# Designing a minibinder against a Bacillota resolvase

A phenylalanine juts from a strand of the target, a resolvase from Bacillota, in a site that spans a patch of aromatic and acidic residues and a largely hydrophobic helical stretch.

Target sequence: MEKDKLAELLSKDLIMGYVYGYDGGRQVYYFEKSPSNIANFIMLHKENADEMILTDTLDRLVLNTFGEFINRCPDQELMQEILKDLVPMQMGEKEPVSIPVASEEEVQSHWDEEERKEMEVELRMQ

Starting binder, 91 residues: MELELVKGGRENRVRFKALIPREEIPEDIIEAVLKMAQKFIQVEDENVLAQILPNGKKKFKIGIIILNVEDVDEAKERAEEVLEEVVEKLR

Structure prediction before any mutation:
């Protein structure tokens, strides 16, 4: 992802999507919180994920899945909005679409670069 | 209908799946699944989760998750028993 688009994405209300693969691997993706993005994320990873755990950036649970099956989603209104897209996709009536995501590595590199820039400013101000 | 191991996941869980043709499911159950996107199927075992959800236009997926597993072969035997119970409830 380009630096400008990454910075714009990271300024939004974010989901941290943990995808646990069948081989025990773990991938973490950042994307903008919306019912549509959540439904597409679930469908895009359903074949590769044993479990998905979606949190906000304060590690509060938004939902978890077993494959494409939503196991727990405390916010019932959000659940209903997600289902408006998810059910038609499961039925084959709507195709999942790619969503903008940042990898854990991209996000970490972004924060490391921001920290480096802050250190340079501090040194100059001495 | 054949039970497939989806592969072991984390936390001593093992998942299995089976596909069932739409025409083998009562219409009232199809309507319930479509209304909720998915449905848990009751099984009297706290170490078992059973679920049914759409899988395209022609089939449904039965998912069986065995919890607290130490032996995958034992989990498979339990899942086969659960699948028979679930299919009987669906006819």
């Amino acid at each position: 992802m380009e630096k400008d688009k990454l910075a714009e994405l990271l300024s939004k209300d974010l989901i941290m999507g943990y995808v646990y693969g069948y081989d025990g691997g773990r991938q973490v993706y950042y994307f903008e919180k919306s019912p549509s993005n959540i439904a597409n994320f679930i469908m895009l990873h359903k074949e590769n994920a044993d479990e998905m755990i979606l949190t906000d950036t304060l590690d509060r649970l938004v939902l978890n899945t077993f494959g494409e099956f939503i196991n727990r989603c405390p916010d019932q209104e959000l659940m209903q909005e997600i289902l408006k897209d998810l059910v038609p996709m499961q039925m084959g009536e709507k195709e999942p679409v790619s969503i903008p995501v940042a990898s854990e590595e991209e996000v970490q590199s972004h924060w490391d670069e921001e920290e480096r820039k802050e250190m340079e400013v501090e040194l100059r101000m001495q | 209908m054949e039970l497939e191991l989806v592969k072991g996941g984390r936390e001593n869980r093992v998942r299995f799946k089976a596909l069932i043709p739409r025409e083998e499911i009562p219409e009232d159950i199809i309507e319930a699944v479509l209304k909720m996107a998915q449905k848990f199927i009751q099984v009297e075992d706290e170490n078992v989760l059973a679920q049914i959800l759409p899988n395209g236009k022609k089939k449904f997926k039965i998912g069986i998750i065995i919890l607290n597993v130490e032996d995958v072969d034992e989990a498979k035997e339990r899942a086969e028993e659960v699948l028979e119970e679930v299919v009987e409830k669906l006819r």

That phenylalanine is target F69, and binder Q38, F40 and Q51 initially rest against it. Each round makes substitutions in the current lead, the best binder so far, and is judged against it. All structures and outcomes here are computed, and none is measured in an experiment.

## The F69 strand and the acidic pair

Round 1. Binder I52, on strand 3, only grazes target F69. What is the binding verdict on I52→N?

Result: Unfavorable, with weaker predicted binding. The variant has no reliable placement on the target. With so little direct contact to lose, the polar asparagine may instead unsettle the binder's own packing.

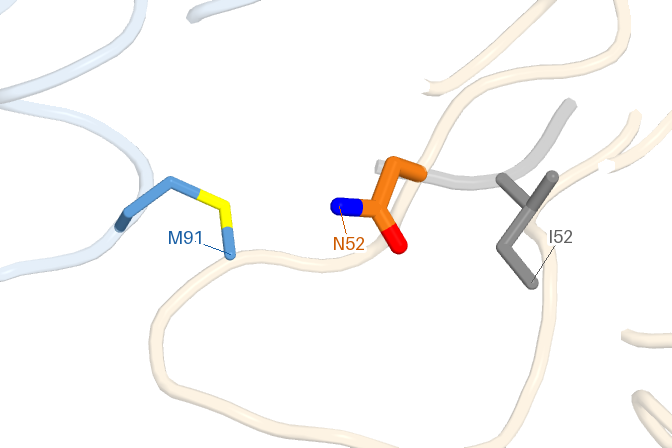
I52→N near target M91, with the old side chain gray, the new one orange and the target blue. Each close-up shows one of several predicted models, with close polar atoms joined by dashes; only those that persist from model to model count as bonds in the text.

Round 2. Binder R15, on strand 2, hydrogen-bonds to the backbone of target D50 and F66 and leans on F66. Would R15→H be a step backward?

Result: No, a predicted step forward, and H15 joins the current lead. It hydrogen-bonds to target Y22 and D50 and rests against Y22. Binder M36 now meets target L83, and binder L49 and I65 reach target F69, while binder L53 leaves target E68. A compact polar ring probably suits this spot better than a long, flexible arginine.

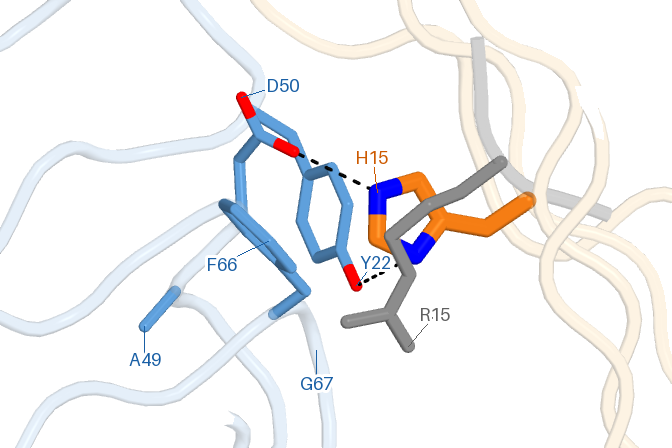
R15→H among target Y22, D50 and F66.

Round 3. Binder Q38, in a loop, lies against target F69 and I70 and hydrogen-bonds to the I70 backbone. Is binding enhanced by Q38→F?

Result: No, predicted binding is greatly diminished, and no dependable pose emerges. A phenyl ring cannot supply that hydrogen bond, which likely matters more than added hydrophobic surface.

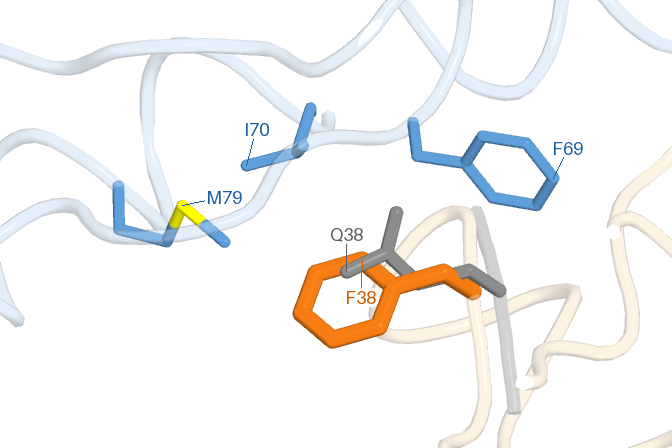
Q38→F beside target F69, I70 and M79.

Round 4. Binder loop residue R13 forms salt bridges with target D50 and E51 and touches F66. Is the R13→L variant a weaker or stronger partner?

Result: Much weaker, the prediction suggests. Its placement is uncertain, plausibly because leucine offers the acidic pair no countercharge.

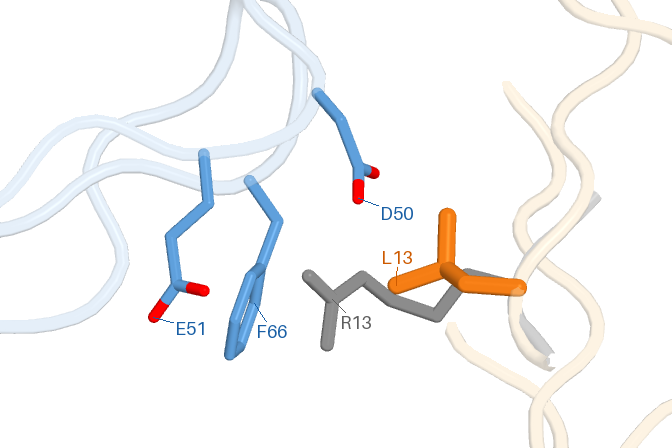
R13→L laid onto the earlier design's pose, with target D50, E51 and F66.

Round 5. Binder Q38 still contacts target F69 and I70. True or false: Q38→R would outperform the current lead.

Result: False, it is predicted to underperform badly, with no settled binding mode. Arginine can donate hydrogen bonds, but its length and charge may not fit where glutamine meets the target backbone.

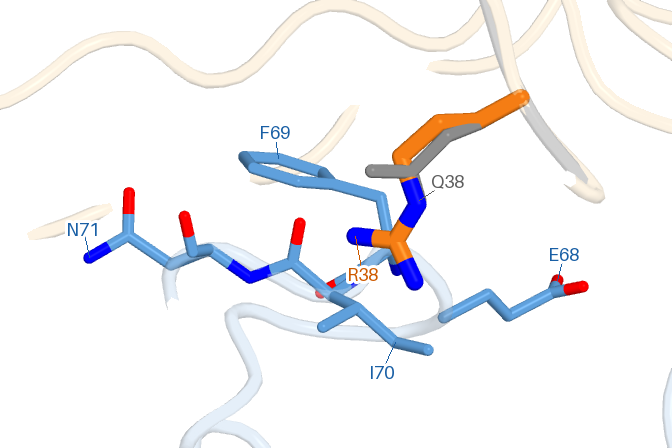
Q38→R superposed on the earlier design's pose, with target E68, F69, I70 and N71.

## The helical stretch and the aromatic residues

Round 6. Binder R13 engages target D50, E51 and F66, and binder L34, on helix 1, touches target M91. Binder loop residue A37 skims target L83, L86, V87 and Q90, while binder Q38 holds target F69 and I70. What is the verdict on R13→W/L34→I/A37→L/Q38→Y?

Result: Strongly unfavorable, with far weaker predicted binding and no trustworthy pose. No single substitution can be blamed, although losing the R13 charge and the Q38 amide echoes earlier setbacks.

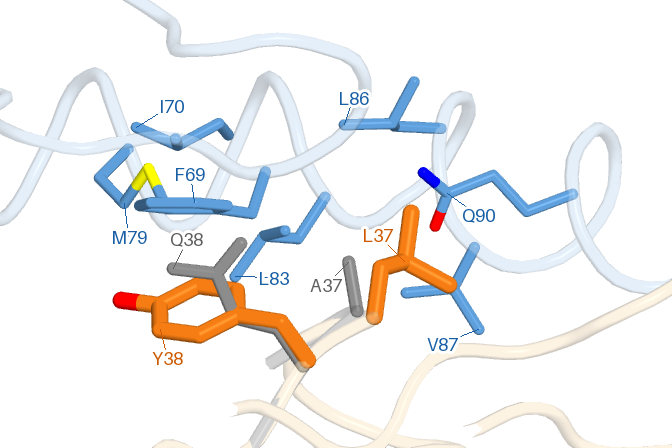
Q38→Y/A37→L laid onto the earlier design's pose, with target residues including F69, I70, L83 and Q90.

Round 7. Binder L49, on strand 3, sits against target F66 and F69. Would L49→T set the binder back?

Result: No, modelled binding improves, and T49 is carried forward. Threonine keeps only the F69 contact. Binder V6 and L53 regain target Y22 and E68 respectively, while binder K61 approaches the like-charged target K46. A small shift in seating may help, but the local contacts do not explain the gain.

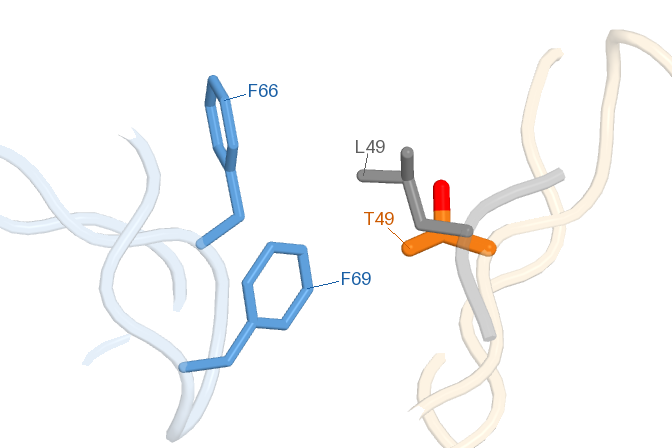
L49→T next to target F66 and F69.

Round 8. Binder G8, in a loop, has only glancing contact with target Y22. Does G8→V enhance binding?

Result: No, computed binding is sharply diminished, and the complex cannot be placed with confidence. The loop may need a backbone shape that glycine allows and branched valine resists.

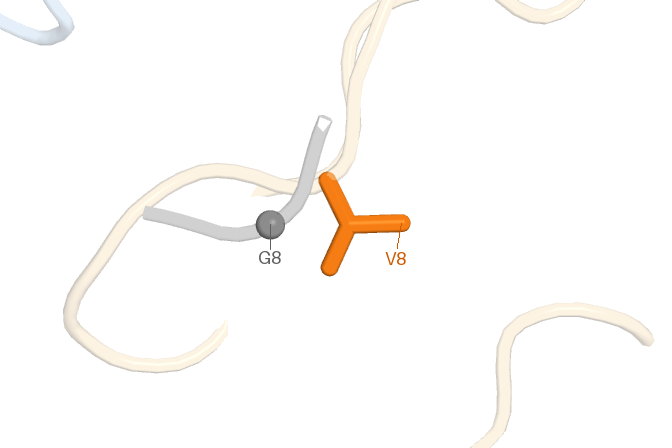
G8→V, with no target residue close enough to be drawn.

Round 9. Binder loop residue R22 scarcely reaches target M91. Does R22→F make a weaker or stronger partner?

Result: Far weaker, by prediction. The phenylalanine finds no lasting contact with the target, and the interface contacts do not account for so large a loss.

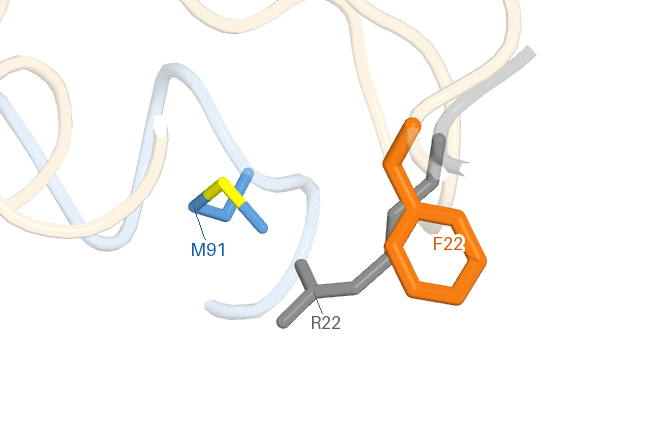
R22→F near target M91.

Round 10. Binder L53, on strand 3, rests on target E68 and F69. True or false: L53→I would bind better than the current lead.

Result: False, the two are predicted to roughly tie, so L53 stays. Isoleucine touches the same residues, suggesting that either branching pattern fits.

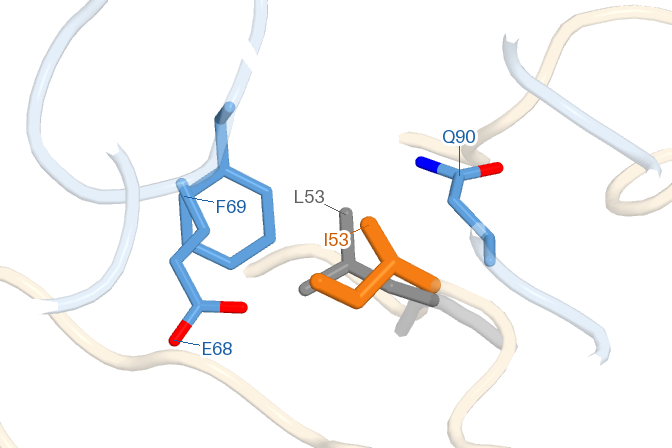
L53→I with target E68, F69 and Q90.

Round 11. Binder I65, on strand 4, nestles against target F66 and F69. What is the binding verdict on I65→V?

Result: Unfavorable, with much weaker binding expected. Valine keeps no steady hold on the target. One carbon shorter, it probably falls short of the aromatic rings.

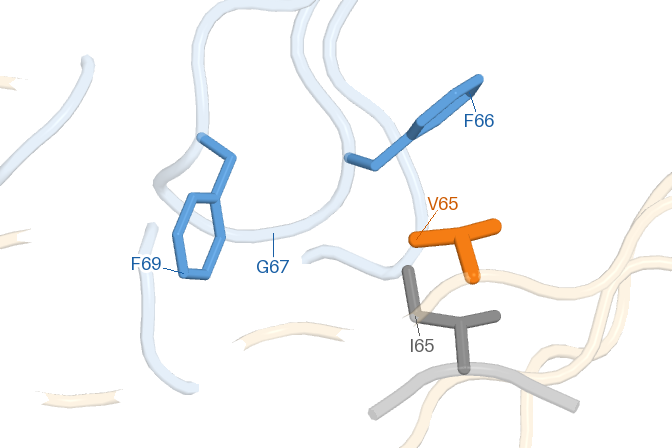
I65→V with target F66, G67 and F69.

Round 12. Binder V6, on strand 1, touches target Y22. Would V6→W be a step backward?

Result: No, the prediction is more like standing still, and V6 remains. Tryptophan contacts target E47 as well as Y22, but extra coverage of these loop residues apparently adds little.

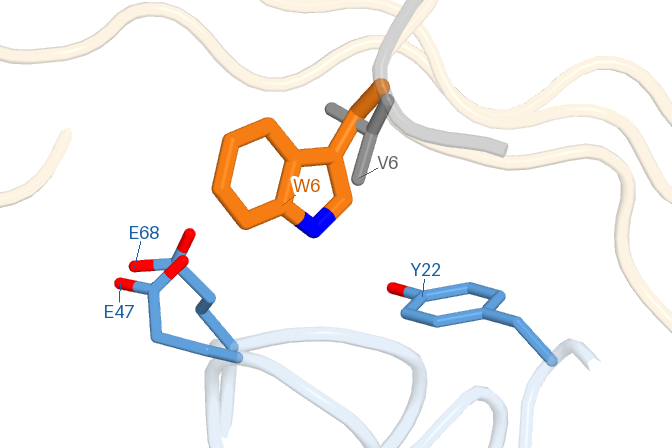
V6→W with target Y22, E47 and E68.

## The binder's loop and strand around F69

Round 13. Binder Q38 lies along target F69 and I70, bonded to the I70 backbone. Is binding enhanced by Q38→Y alone?

Result: No, modelled binding drops steeply, leaving no convincing pose. Tyrosine's hydroxyl, at the far end of a rigid ring, is presumably misplaced to stand in for the amide.

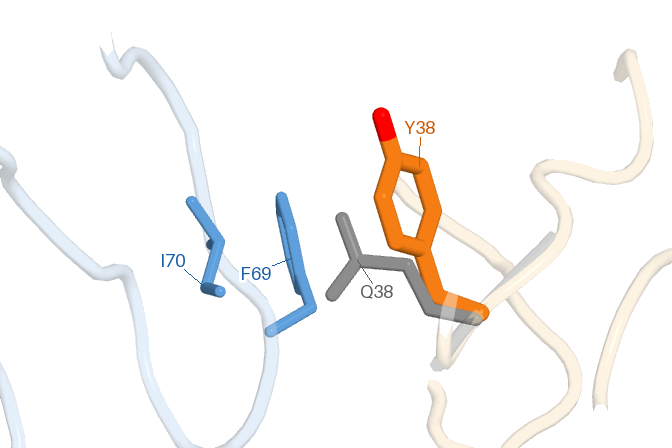
Q38→Y overlaid on the earlier design's pose, with target F69 and I70.

Round 14. Binder T49 and Q51, on strand 3, both contact target F69. Binder L5, on strand 1, and K58, in a loop, have no consistent target partner. Is the L5→H/T49→L/Q51→G/K58→E variant a weaker or stronger partner?

Result: Much stronger in the prediction, and it becomes the current lead. The restored L49 meets target F66 as well as F69, G51 only brushes F69, and H5 and E58 remain off the interface. Removing the side chain at binder position 51 might let leucine settle better against the rings, which would reconcile this with round 7. None of these substitutions is isolated here, so the credit belongs to the set.

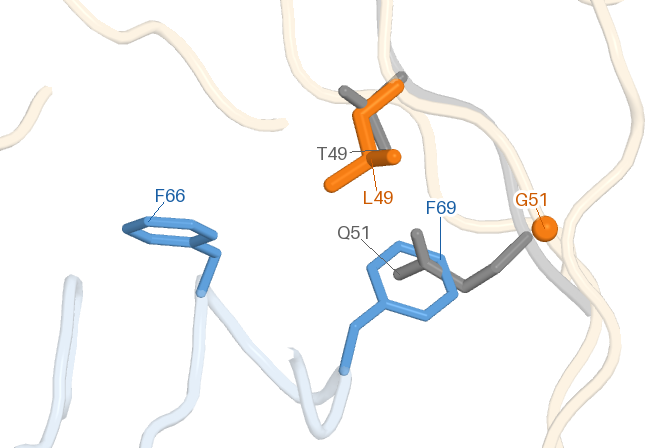
T49→L/Q51→G beside target F66 and F69.

Round 15. In the new lead, binder Q38 retains its packing against target F69 and I70 and its bond to the I70 backbone. True or false: Q38→L would outperform the current lead.

Result: False, it is expected to fall far behind. Leucine still touches target F69 but loses I70. Binder A37 also loses a backbone hydrogen bond to target Q90, and binder K61 no longer rests on target E68. Since leucine is close to glutamine in size, the amide is the likely missing ingredient.

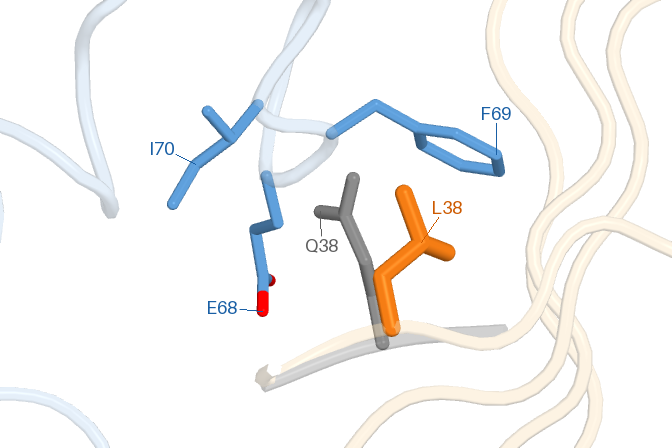
Q38→L with target E68, F69 and I70.

Round 16. Binder I52 still only grazes target F69. What is the verdict on I52→Y?

Result: Indifferent, with no real change in predicted binding, so I52 stays. Tyrosine has no stable target contact. Binder F60 gains target M91, but the hydrogen bonds from binder A37 and K57 to target Q90 and M91, respectively, disappear, as does the packing of binder K61 against target E68. Together with round 1, this suggests the position tolerates a large, mostly hydrophobic residue better than a small polar one.

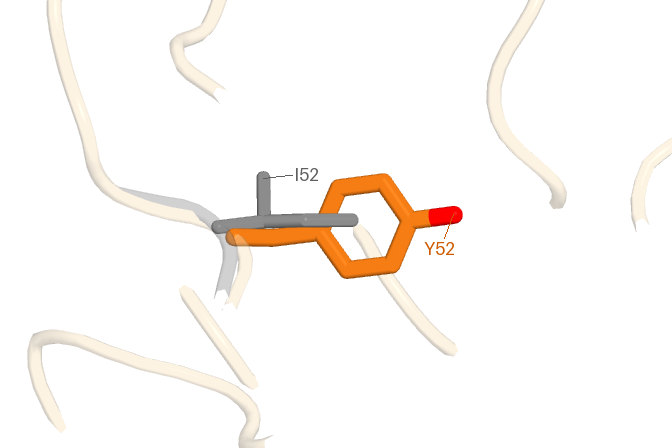
I52→Y, with no target residue near enough to be shown.

## The whole interface

The best design comes from round 14 and is predicted to bind far better than the start, with a confidently modelled interface. It carries L5→H/R15→H/Q51→G/K58→E, and position 49 is back to leucine.

Final sequence: MELEHVKGGRENRVHFKALIPREEIPEDIIEAVLKMAQKFIQVEDENVLAGILPNGKEKFKIGIIILNVEDVDEAKERAEEVLEEVVEKLR

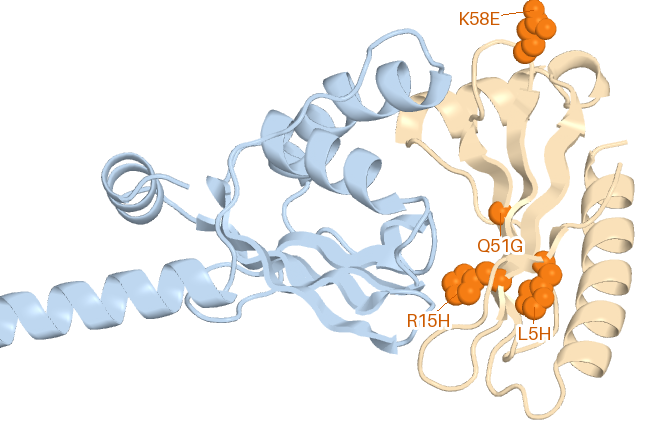
The final complex, with the target pale blue, the binder pale orange and side chains that differ from the start as orange spheres.

The predictions favor aliphatic side chains around target F66 and F69: isoleucine at binder 65, leucine or isoleucine at 53, and leucine at 49 when accompanied by G51, H5 and E58. Without those companions, threonine does better at 49.

They also favor precisely placed polar groups: binder Q38 for the target I70 backbone, binder R13 for target D50 and E51, and binder H15 for target Y22 and D50. Along the target's helical stretch, binder L34, M36 and P54 supply packing, and the backbone of binder A37, G56 and K57 supplies hydrogen bonds, though none of these positions is tested alone.

In the binder, the predictions argue against replacing Q38, removing the charge at 13, shortening I65, or putting valine at 8, phenylalanine at 22 or asparagine at 52. Large aromatic side chains bring no predicted gain anywhere they are tried.